# Nanobody substitutions against an Oceanobacillus HPr family protein

A binder at this site on the Oceanobacillus HPr family phosphocarrier protein faced a mixed chemical problem. The target's strands presented isoleucine, valine and tyrosine side chains among lysines and acidic residues. Covering such a surface means shielding its greasy parts from water without leaving charges or backbone groups unpaired.

Target sequence: MDKIGSYKIKLNDNMHMKEVLKLHQIASNCSSNIYLYREQMIADTKNLPKLLSFFLTTSADQTFSMIIDGENAEKDHKEITSFLERDTINVLYEADYHINEDESIVI

Starting nanobody: EVQLVESGGGLVQPGGSLRLSCAASRFYVGMVKTYWVRQAPGKGLEWVSEISEGEGTTKYPDSVKGRFTISRDNAKNTLYLQMNSLRPEDTAVYYCAARGALFTGGKLEPPFDYRGQGTLVTVSS

Folding the sequences together gives this model.
């Protein structure tokens, strides 16, 4: 049984480089895999060039998803949720999924 | 498996109303864009409504605006289409649909459109 978290996000302002680097750092230290997804693009947050490209091409009118694949220790979970509370980030909706490894979901 | 199951179709007289339902599996109706399309006999698919993920912004073509209302119930994970002031030209198979990325076995794939099997609406005297 896999735990999947998903957040639907709209940016209130452009992400600064410092913020992007912080997200990359958080993602790199987590046991889970964190992906950003919008219509044309998927970015693994552990891949810094992809992550930078994702934010450089995302406009304020666009929504995107953050997908967290896997469980995290309490400390790491708190860092992720604290990051999402930034003024630049507006979380529109969030959902959790508990699925078997073979199962498919649409995110 | 990803499923959308439509219900609520039937025979109705002109000027009548119907509410279509769409039960969703393997996604939350609030997390992805969802919409209704219809296919009249001998015609192609026609988009008739959509509701955005998150904020729930709705859109309609002129052909149904003011008569059809899309909505969703996140708790029941169900999409609805309320159809009022029905006309014979509204006769069609109605499909609910969703667009989102498929996640399987730890892999996230580019977005794709998913559609149910449809429910028939016949508007006739």
């Amino acid at each position: 049984m896999d735990k999947i978290g998903s957040y639907k996000i709209k940016l209130n302002d452009n992400m600064h480089m410092k913020e992007v680097l912080k997200l990359h750092q958080i993602a790199s230290n987590c046991s889970s895999n964190i992906y950003l997804y919008r219509e044309q693009m998927i970015a693994d947050t552990k891949n810094l060039p992809k992550l930078l490209s994702f934010f450089l091409t995302t406009s304020a009118d666009q929504t995107f998803s953050m997908i967290i694949d896997g469980e995290n220790a309490e400390k790491d979970h708190k860092e992720i949720t604290s990051f999402l509370e930034r003024d630049t980030i507006n979380v529109l909706y969030e959902a959790d999924y508990h699925i078997n490894e073979d199962e498919s979901i649409v995110i | 498996e990803v499923q959308l199951v439509e219900s609520g179709g039937g025979l109705v007289q002109p000027g009548g109303s119907l509410r279509l339902s769409c039960a969703a599996s393997r996604f939350y109706v609030g997390m992805v864009k969802t919409y209704w399309v219809r296919q009249a006999p001998g015609k192609g698919l026609e988009w008739v409504s959509e509701i955005s993920e998150g904020e729930g912004t709705t859109k309609y073509p002129d052909s149904v605006k003011g008569r059809f209302t899309i909505s969703r119930d996140n708790a029941k994970n169900t999409l609805y289409l309320q159809m009022n002031s029905l006309r014979p030209e509204d006769t069609a198979v109605y499909y609910c649909a969703a667009r989102g990325a498929l996640f399987t076995g730890g892999k996230l794939e580019p977005p794709f459109d998913y559609r149910g099997q449809g429910t028939l609406v016949t508007v006739s005297s």

Residues were numbered sequentially along each chain, with no antibody scheme. All structures and effects on binding were computed predictions of the interface, not measurements. Each step was made on the running best and compared with it.

## Step 1: G106R

What G106R did, basically, was leave predicted binding as it was. In the binder's CDR3, Gly106 had only grazed target Tyr35 and Asp69, whereas arginine formed salt bridges with target Asp2 and Asp69. Exposed charge pairs often gain little over contact with water, which may explain the flat result. The substitution was not kept.

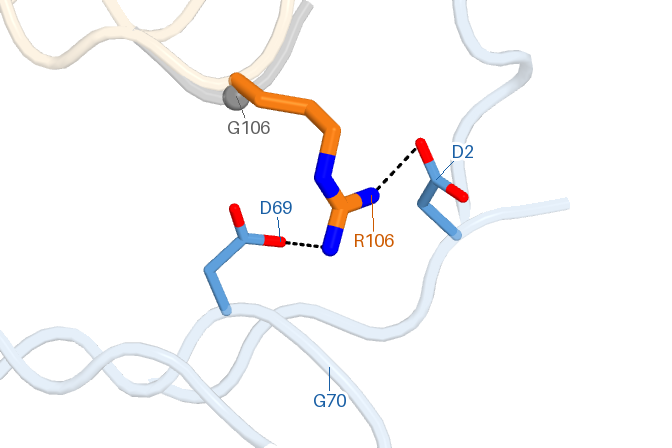
G106R near target Asp2, Asp69 and Gly70, with the old residue in gray, the new one in orange and the target's residues in blue. In every panel, a dashed line is a polar contact in that particular model; the description keeps to bonds found in a majority of the models.

## Step 2: V32K

Put simply, V32K made the modelled binder stick far less tightly. Val32 in CDR1 had rested against target Ile107, and the lysine variant could not be placed reliably on the target. A long, charged side chain probably suited this hydrocarbon contact poorly. Valine stayed.

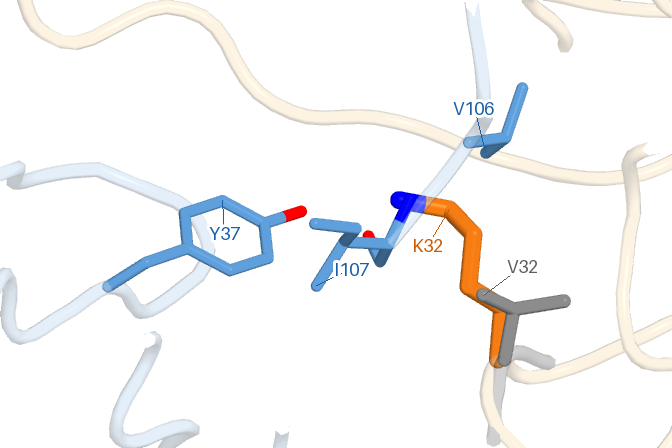
V32K laid onto the earlier design's pose, with target Tyr37, Val106 and Ile107.

## Step 3: G30I/G106F

Predicted binding, given G30I/G106F, dropped sharply. Gly30 in CDR1 had brushed target Tyr93, and Gly106 in CDR3 had brushed target Tyr35 and Asp69. No dependable complex emerged for the variant. Bulky replacements may have crowded the interface or prevented backbone turns that glycine allows, but neither could be blamed alone. Both glycines stayed.

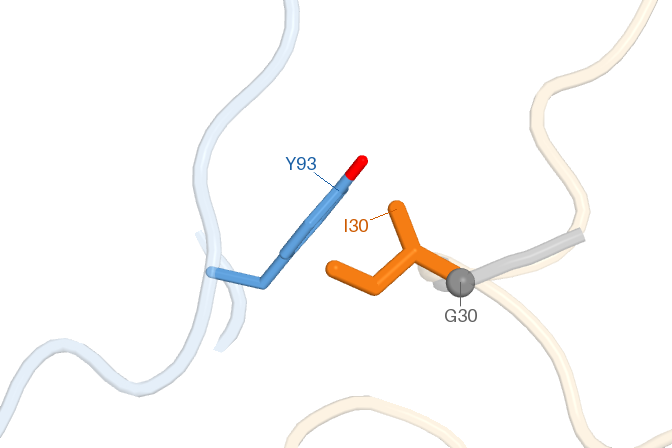
G30I laid onto the earlier design's pose, beside target Tyr93.

## Step 4: Y28F/F103H/P110L

As for Y28F/F103H/P110L, the binder ended up binding worse in the prediction. Tyr28 in CDR1 had lain against target Ala95 and Tyr97 and hydrogen-bonded to the Asp96 backbone. In CDR3, Phe103 had nestled among target Ile4, Asp69, Ile99, Ile105 and Ile107, while Pro110 had no consistent contact.

The variant's placement was uncertain. Losing the tyrosine hydroxyl, putting polar histidine among isoleucines or freeing a proline-restrained loop could each have contributed. None was kept.

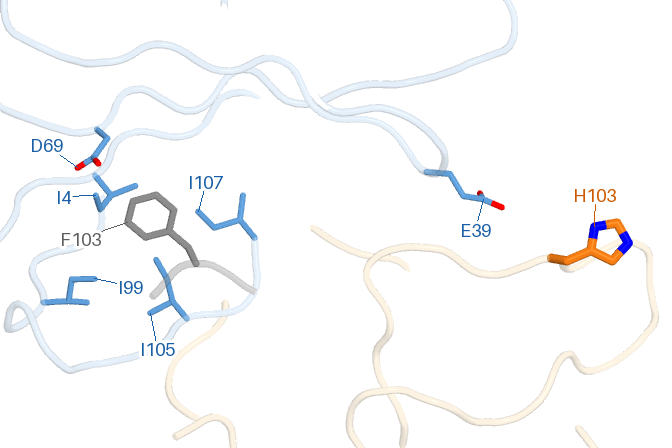
F103H laid onto the earlier design's pose, with target Ile4, Glu39, Asp69, Ile99, Ile105 and Ile107.

## Step 5: G54D

What G54D did was leave computed binding about where it had been. Gly54 in CDR2 had skimmed target Leu92 and Tyr93. Aspartate met target Thr63, but the binder's neighboring Glu55 lost its contact with target Leu92, so gain and loss may have cancelled. The starting design remained the running best.

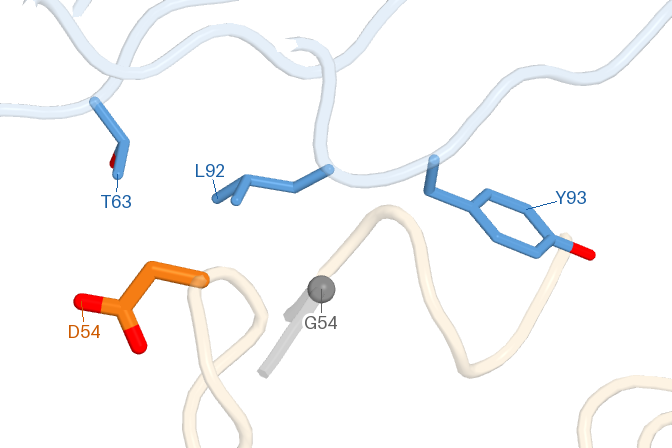
G54D with target Thr63, Leu92 and Tyr93.

## Step 6: E53P/G105R

Put simply, E53P/G105R made the binder stick more tightly in the model. In CDR2, Pro53 kept the glutamate's contact with target Lys8 but gave up its hydrogen bond to target Thr63. In CDR3, Gly105 had made a backbone hydrogen bond with target Glu101. Arg105 instead lay along target Asp2, Ile4 and Ile99 and formed salt bridges with Asp2 and Asp69.

Elsewhere, binder Met31 reached target Tyr7, binder Val32 reached target Val106, and the backbone of binder Gly106 hydrogen-bonded to target Asp69. Arginine's hydrocarbon stem and charged tip plausibly matched this mixed patch, and proline may have steadied CDR2, though their shares were not separated. Both entered the running best.

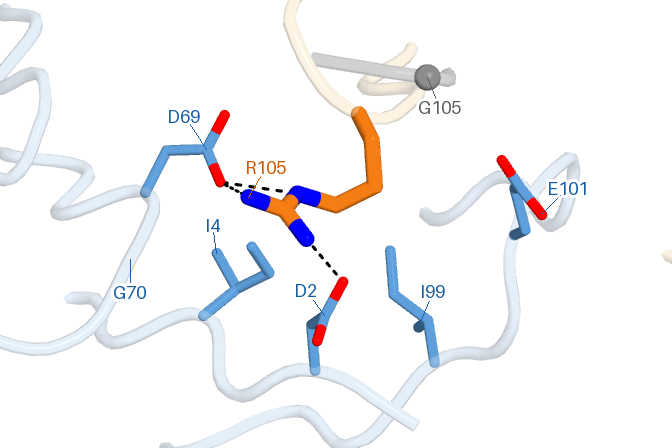
G105R with target Asp2, Ile4, Asp69, Gly70, Ile99 and Glu101.

## Step 7: Y28V/M31W/F103V

Given Y28V/M31W/F103V, expected binding fell steeply. Met31 in CDR1 had touched target Tyr7, Lys8 and Tyr93. Binder Tyr28 had covered target Ala95 and Tyr97, and binder Phe103 had sat in the target's isoleucine cluster. Without a trustworthy structure, the cause was conjectural: the valines may have been too short to replace rings, or tryptophan too large. The set was discarded.

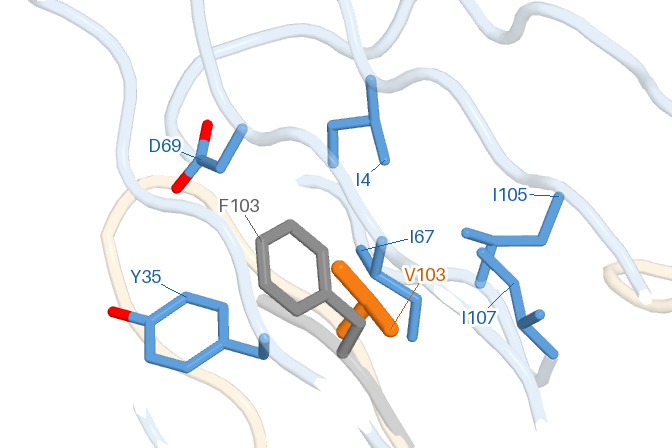
F103V with target Ile4, Tyr35, Ile67, Asp69, Ile105 and Ile107.

## Step 8: Y28P/M31F/R105K

With Y28P/M31F/R105K, the binder ended up with weaker predicted binding. Binder Pro28 touched target Tyr97 and Ile105 but lacked tyrosine's contact with Ala95 and its bond to Asp96. Binder Phe31 kept methionine's partners and added target Ser6 and Ser65. Binder Lys105 lost arginine's salt bridges and only skirted target Glu101 and Glu103.

Other contacts shifted both ways, with binder Phe103 gaining target Ile99 and binder Gly106 losing its bond to target Asp69. The losses apparently outweighed the gains, and the running best stood.

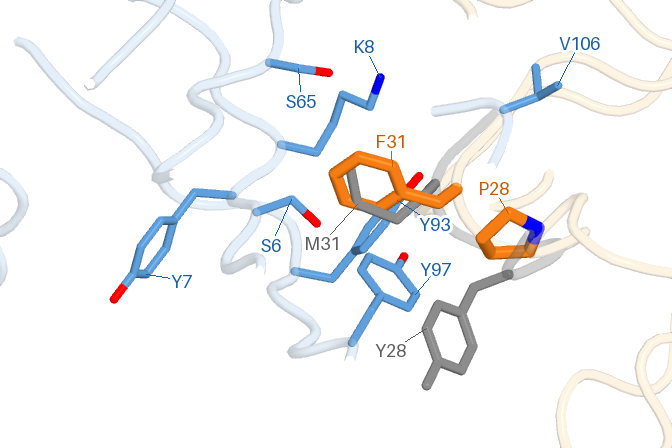
M31F and Y28P with target Ser6, Tyr7, Lys8, Ser65, Tyr93, Tyr97 and Val106.

## Step 9: F103K

What F103K did, basically, was greatly reduce predicted binding. Binder Phe103 had contacted target Ile4, Ile67, Asp69, Ile105 and Ile107, pairing its backbone with that of Ile105. The lysine variant found no convincing position. This lone substitution suggested that the isoleucines needed hydrophobic cover, and that a possible charge pair with target Asp69 could not compensate. Phenylalanine stayed.

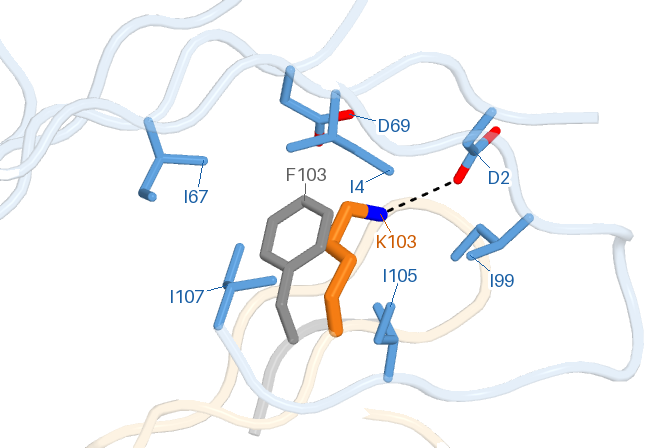
F103K with target Asp2, Ile4, Ile67, Asp69, Ile99, Ile105 and Ile107.

## Step 10: F27M/T104S/E109Y

In short, F27M/T104S/E109Y made the modelled binder hold more tightly. Met27 in CDR1 touched target Val106, as phenylalanine had. In CDR3, the new serine kept threonine's hydrogen bond to the target's own Ser104, and Tyr109, like the glutamate, hardly reached target Ile42.

Binder Phe103 traded target Ile107 for Ile99, while binder Leu102 and Arg105 stopped resting against target Ser104 and Asp2, respectively. These contacts did not explain the gain, although removing a negative charge near an acidic target may have helped. All three substitutions were carried forward.

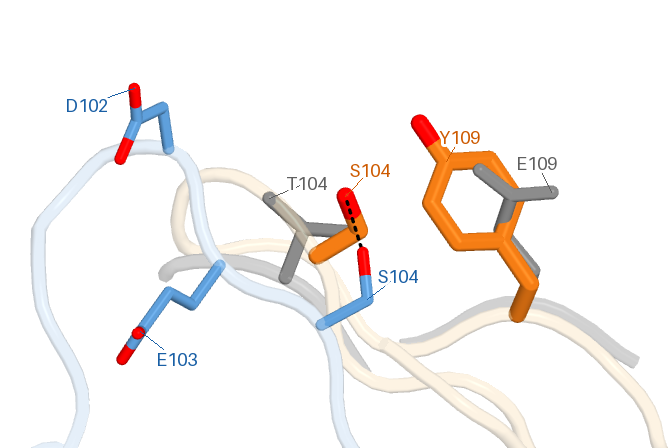
T104S and E109Y with target Asp102, Glu103 and Ser104.

## Step 11: Y28I/G100Q/Y114N

Computed binding, given Y28I/G100Q/Y114N, dropped a long way. In CDR3, Gly100 had lightly touched target Tyr37, Val106 and Ile107, and Tyr114 had leaned on target Val106. Isoleucine at binder position 28 offered no hydroxyl for target Asp96. The variant's arrangement was unresolved, leaving lost aromatic contacts and crowding by glutamine as possible causes. Nothing was kept.

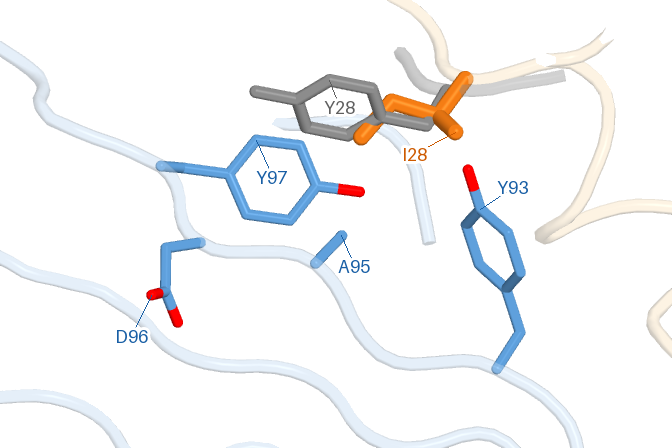
Y28I with target Tyr93, Ala95, Asp96 and Tyr97.

## Step 12: K33L

As for K33L, the binder ended up binding better in the prediction. Neither lysine nor leucine at this CDR1 position touched the target consistently, so contacts offered no explanation. An indirect effect on the shape of the binder's loops was possible. Leu33 joined the running best.

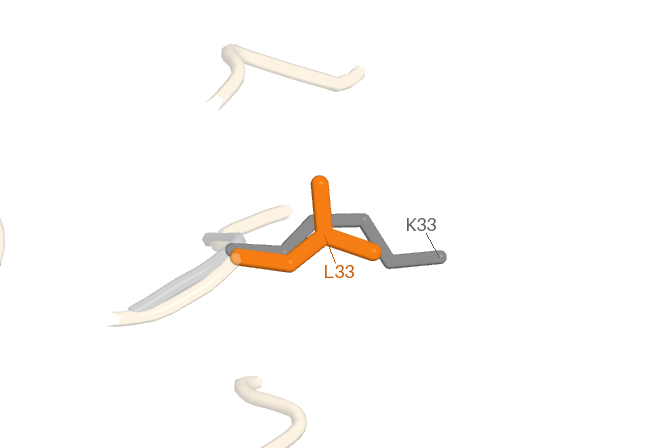
K33L, with no target residue close enough to be drawn.

## Step 13: M27V/G54V/G100I

What M27V/G54V/G100I did was cut expected binding severely. Binder Met27 had met target Val106. Binder Gly54 had been just within reach of target Lys8, Leu92 and Tyr93, as had binder Gly100 of target Tyr37, Val106 and Ile107. No reliable fit was found. The new residues all branched close to the backbone and may have strained or crowded the loops. They were dropped.

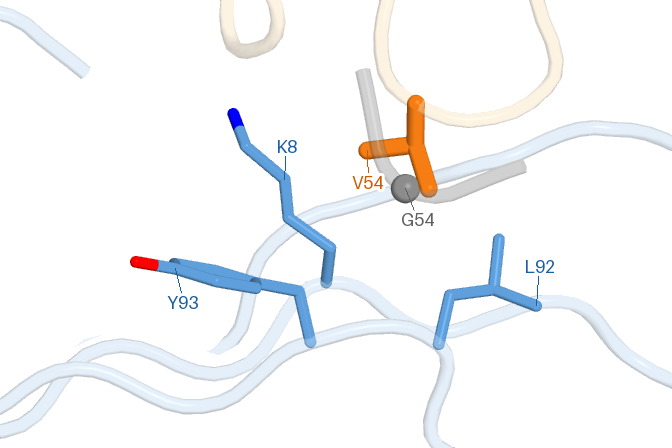
G54V with target Lys8, Leu92 and Tyr93.

## Step 14: R26F/P53L/A101L

Put simply, R26F/P53L/A101L made the binder stick less tightly in the model. In CDR1, Phe26 kept the backbone bond to target Val106 but lost arginine's salt bridge with Glu103 and its contacts with Glu103 and Ile105. Binder Leu53 added target Thr63 to Lys8, and Leu101 in CDR3 added target Ile67 to Tyr37.

Among other shifts, binder Tyr28 lost its bond to target Asp96. The added bulk apparently did not repay the lost polar interactions, and the set was not kept.

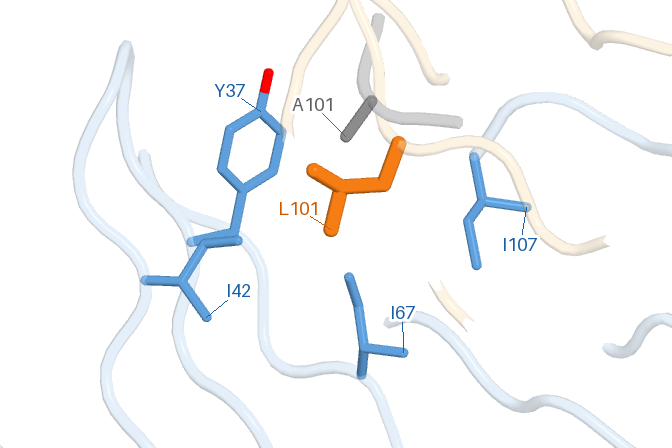
A101L with target Tyr37, Ile42, Ile67 and Ile107.

## Step 15: V32Y/A101F/L108M

Predicted binding, given V32Y/A101F/L108M, fell heavily. Binder Val32 had fitted against target Val106 and Ile107. In CDR3, Ala101 had met target Tyr37, and Leu108 had met target Tyr37, Ile42 and Ile67. The variant had no credible bound structure. The new rings may have overfilled snug spaces, though methionine could also have contributed. The running best was unchanged.

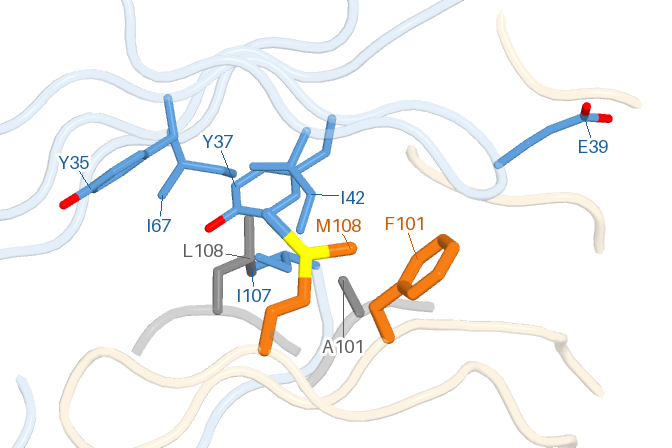
A101F and L108M with target Tyr35, Tyr37, Glu39, Ile42, Ile67 and Ile107.

## Step 16: P53D

As for P53D, the binder ended up with worse computed binding. Aspartate kept proline's contact with target Lys8 and even added a salt bridge to it, so the contacts did not account for the decline. Proline's restraint on CDR2 may have been worth more than the charge pair. Proline stayed.

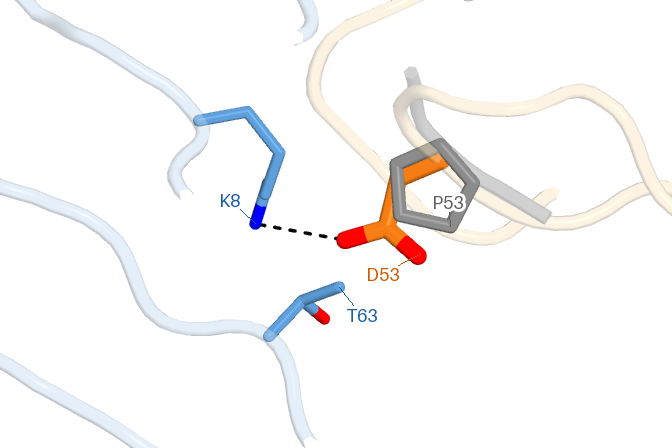
P53D with target Lys8 and Thr63.

## The design with F27M/K33L/E53P/T104S/G105R/E109Y

The overall best combined the substitutions of steps 6, 10 and 12. It was predicted to bind far better than the starting design, and its interface was modelled with confidence.

Final nanobody: EVQLVESGGGLVQPGGSLRLSCAASRMYVGMVLTYWVRQAPGKGLEWVSEISPGEGTTKYPDSVKGRFTISRDNAKNTLYLQMNSLRPEDTAVYYCAARGALFSRGKLYPPFDYRGQGTLVTVSS

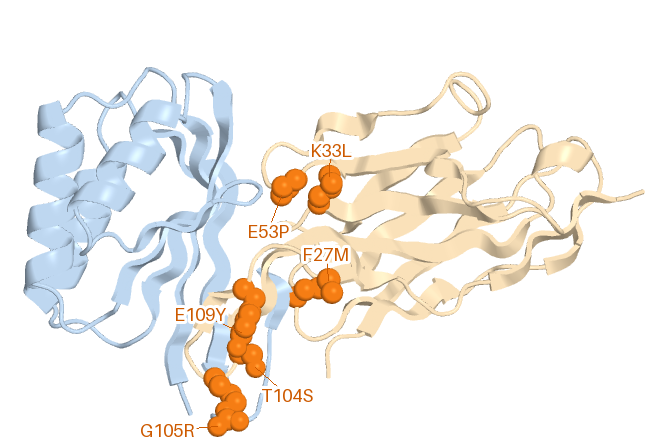
The whole final complex, with the target in pale blue, the binder in pale orange and the side chains that differ from the start as orange spheres.

## What the target wanted from a binder

The predictions favored a grip on the target's Ile105 to Ile107 strand, through backbone hydrogen bonds from binder Arg26, Ala101 and Phe103. Around it they favored hydrophobic side chains of fitting size: binder Phe103 among the isoleucines, Met27, Val32 and Tyr114 against target Val106, and small Ala101 with Leu108 against target Tyr37.

The favored designs also kept binder Tyr28 bonded to the target's Asp96 backbone, and binder Arg26 and Glu55 paired with target Glu103 and Lys10, respectively. Binder Pro53 and Arg105 were favored together, although Arg105 was not among the final model's steady contacts. Binder Leu33 was favored without any steady contact.

The predictions argued against lysine at binder positions 32 and 103 and aspartate at 53. Less certainly, because the substitutions came in groups, they argued against replacing binder Tyr28 or putting bulky residues at Gly30, Gly54, Gly100 or Ala101. An added salt bridge alone was not enough to improve predicted binding.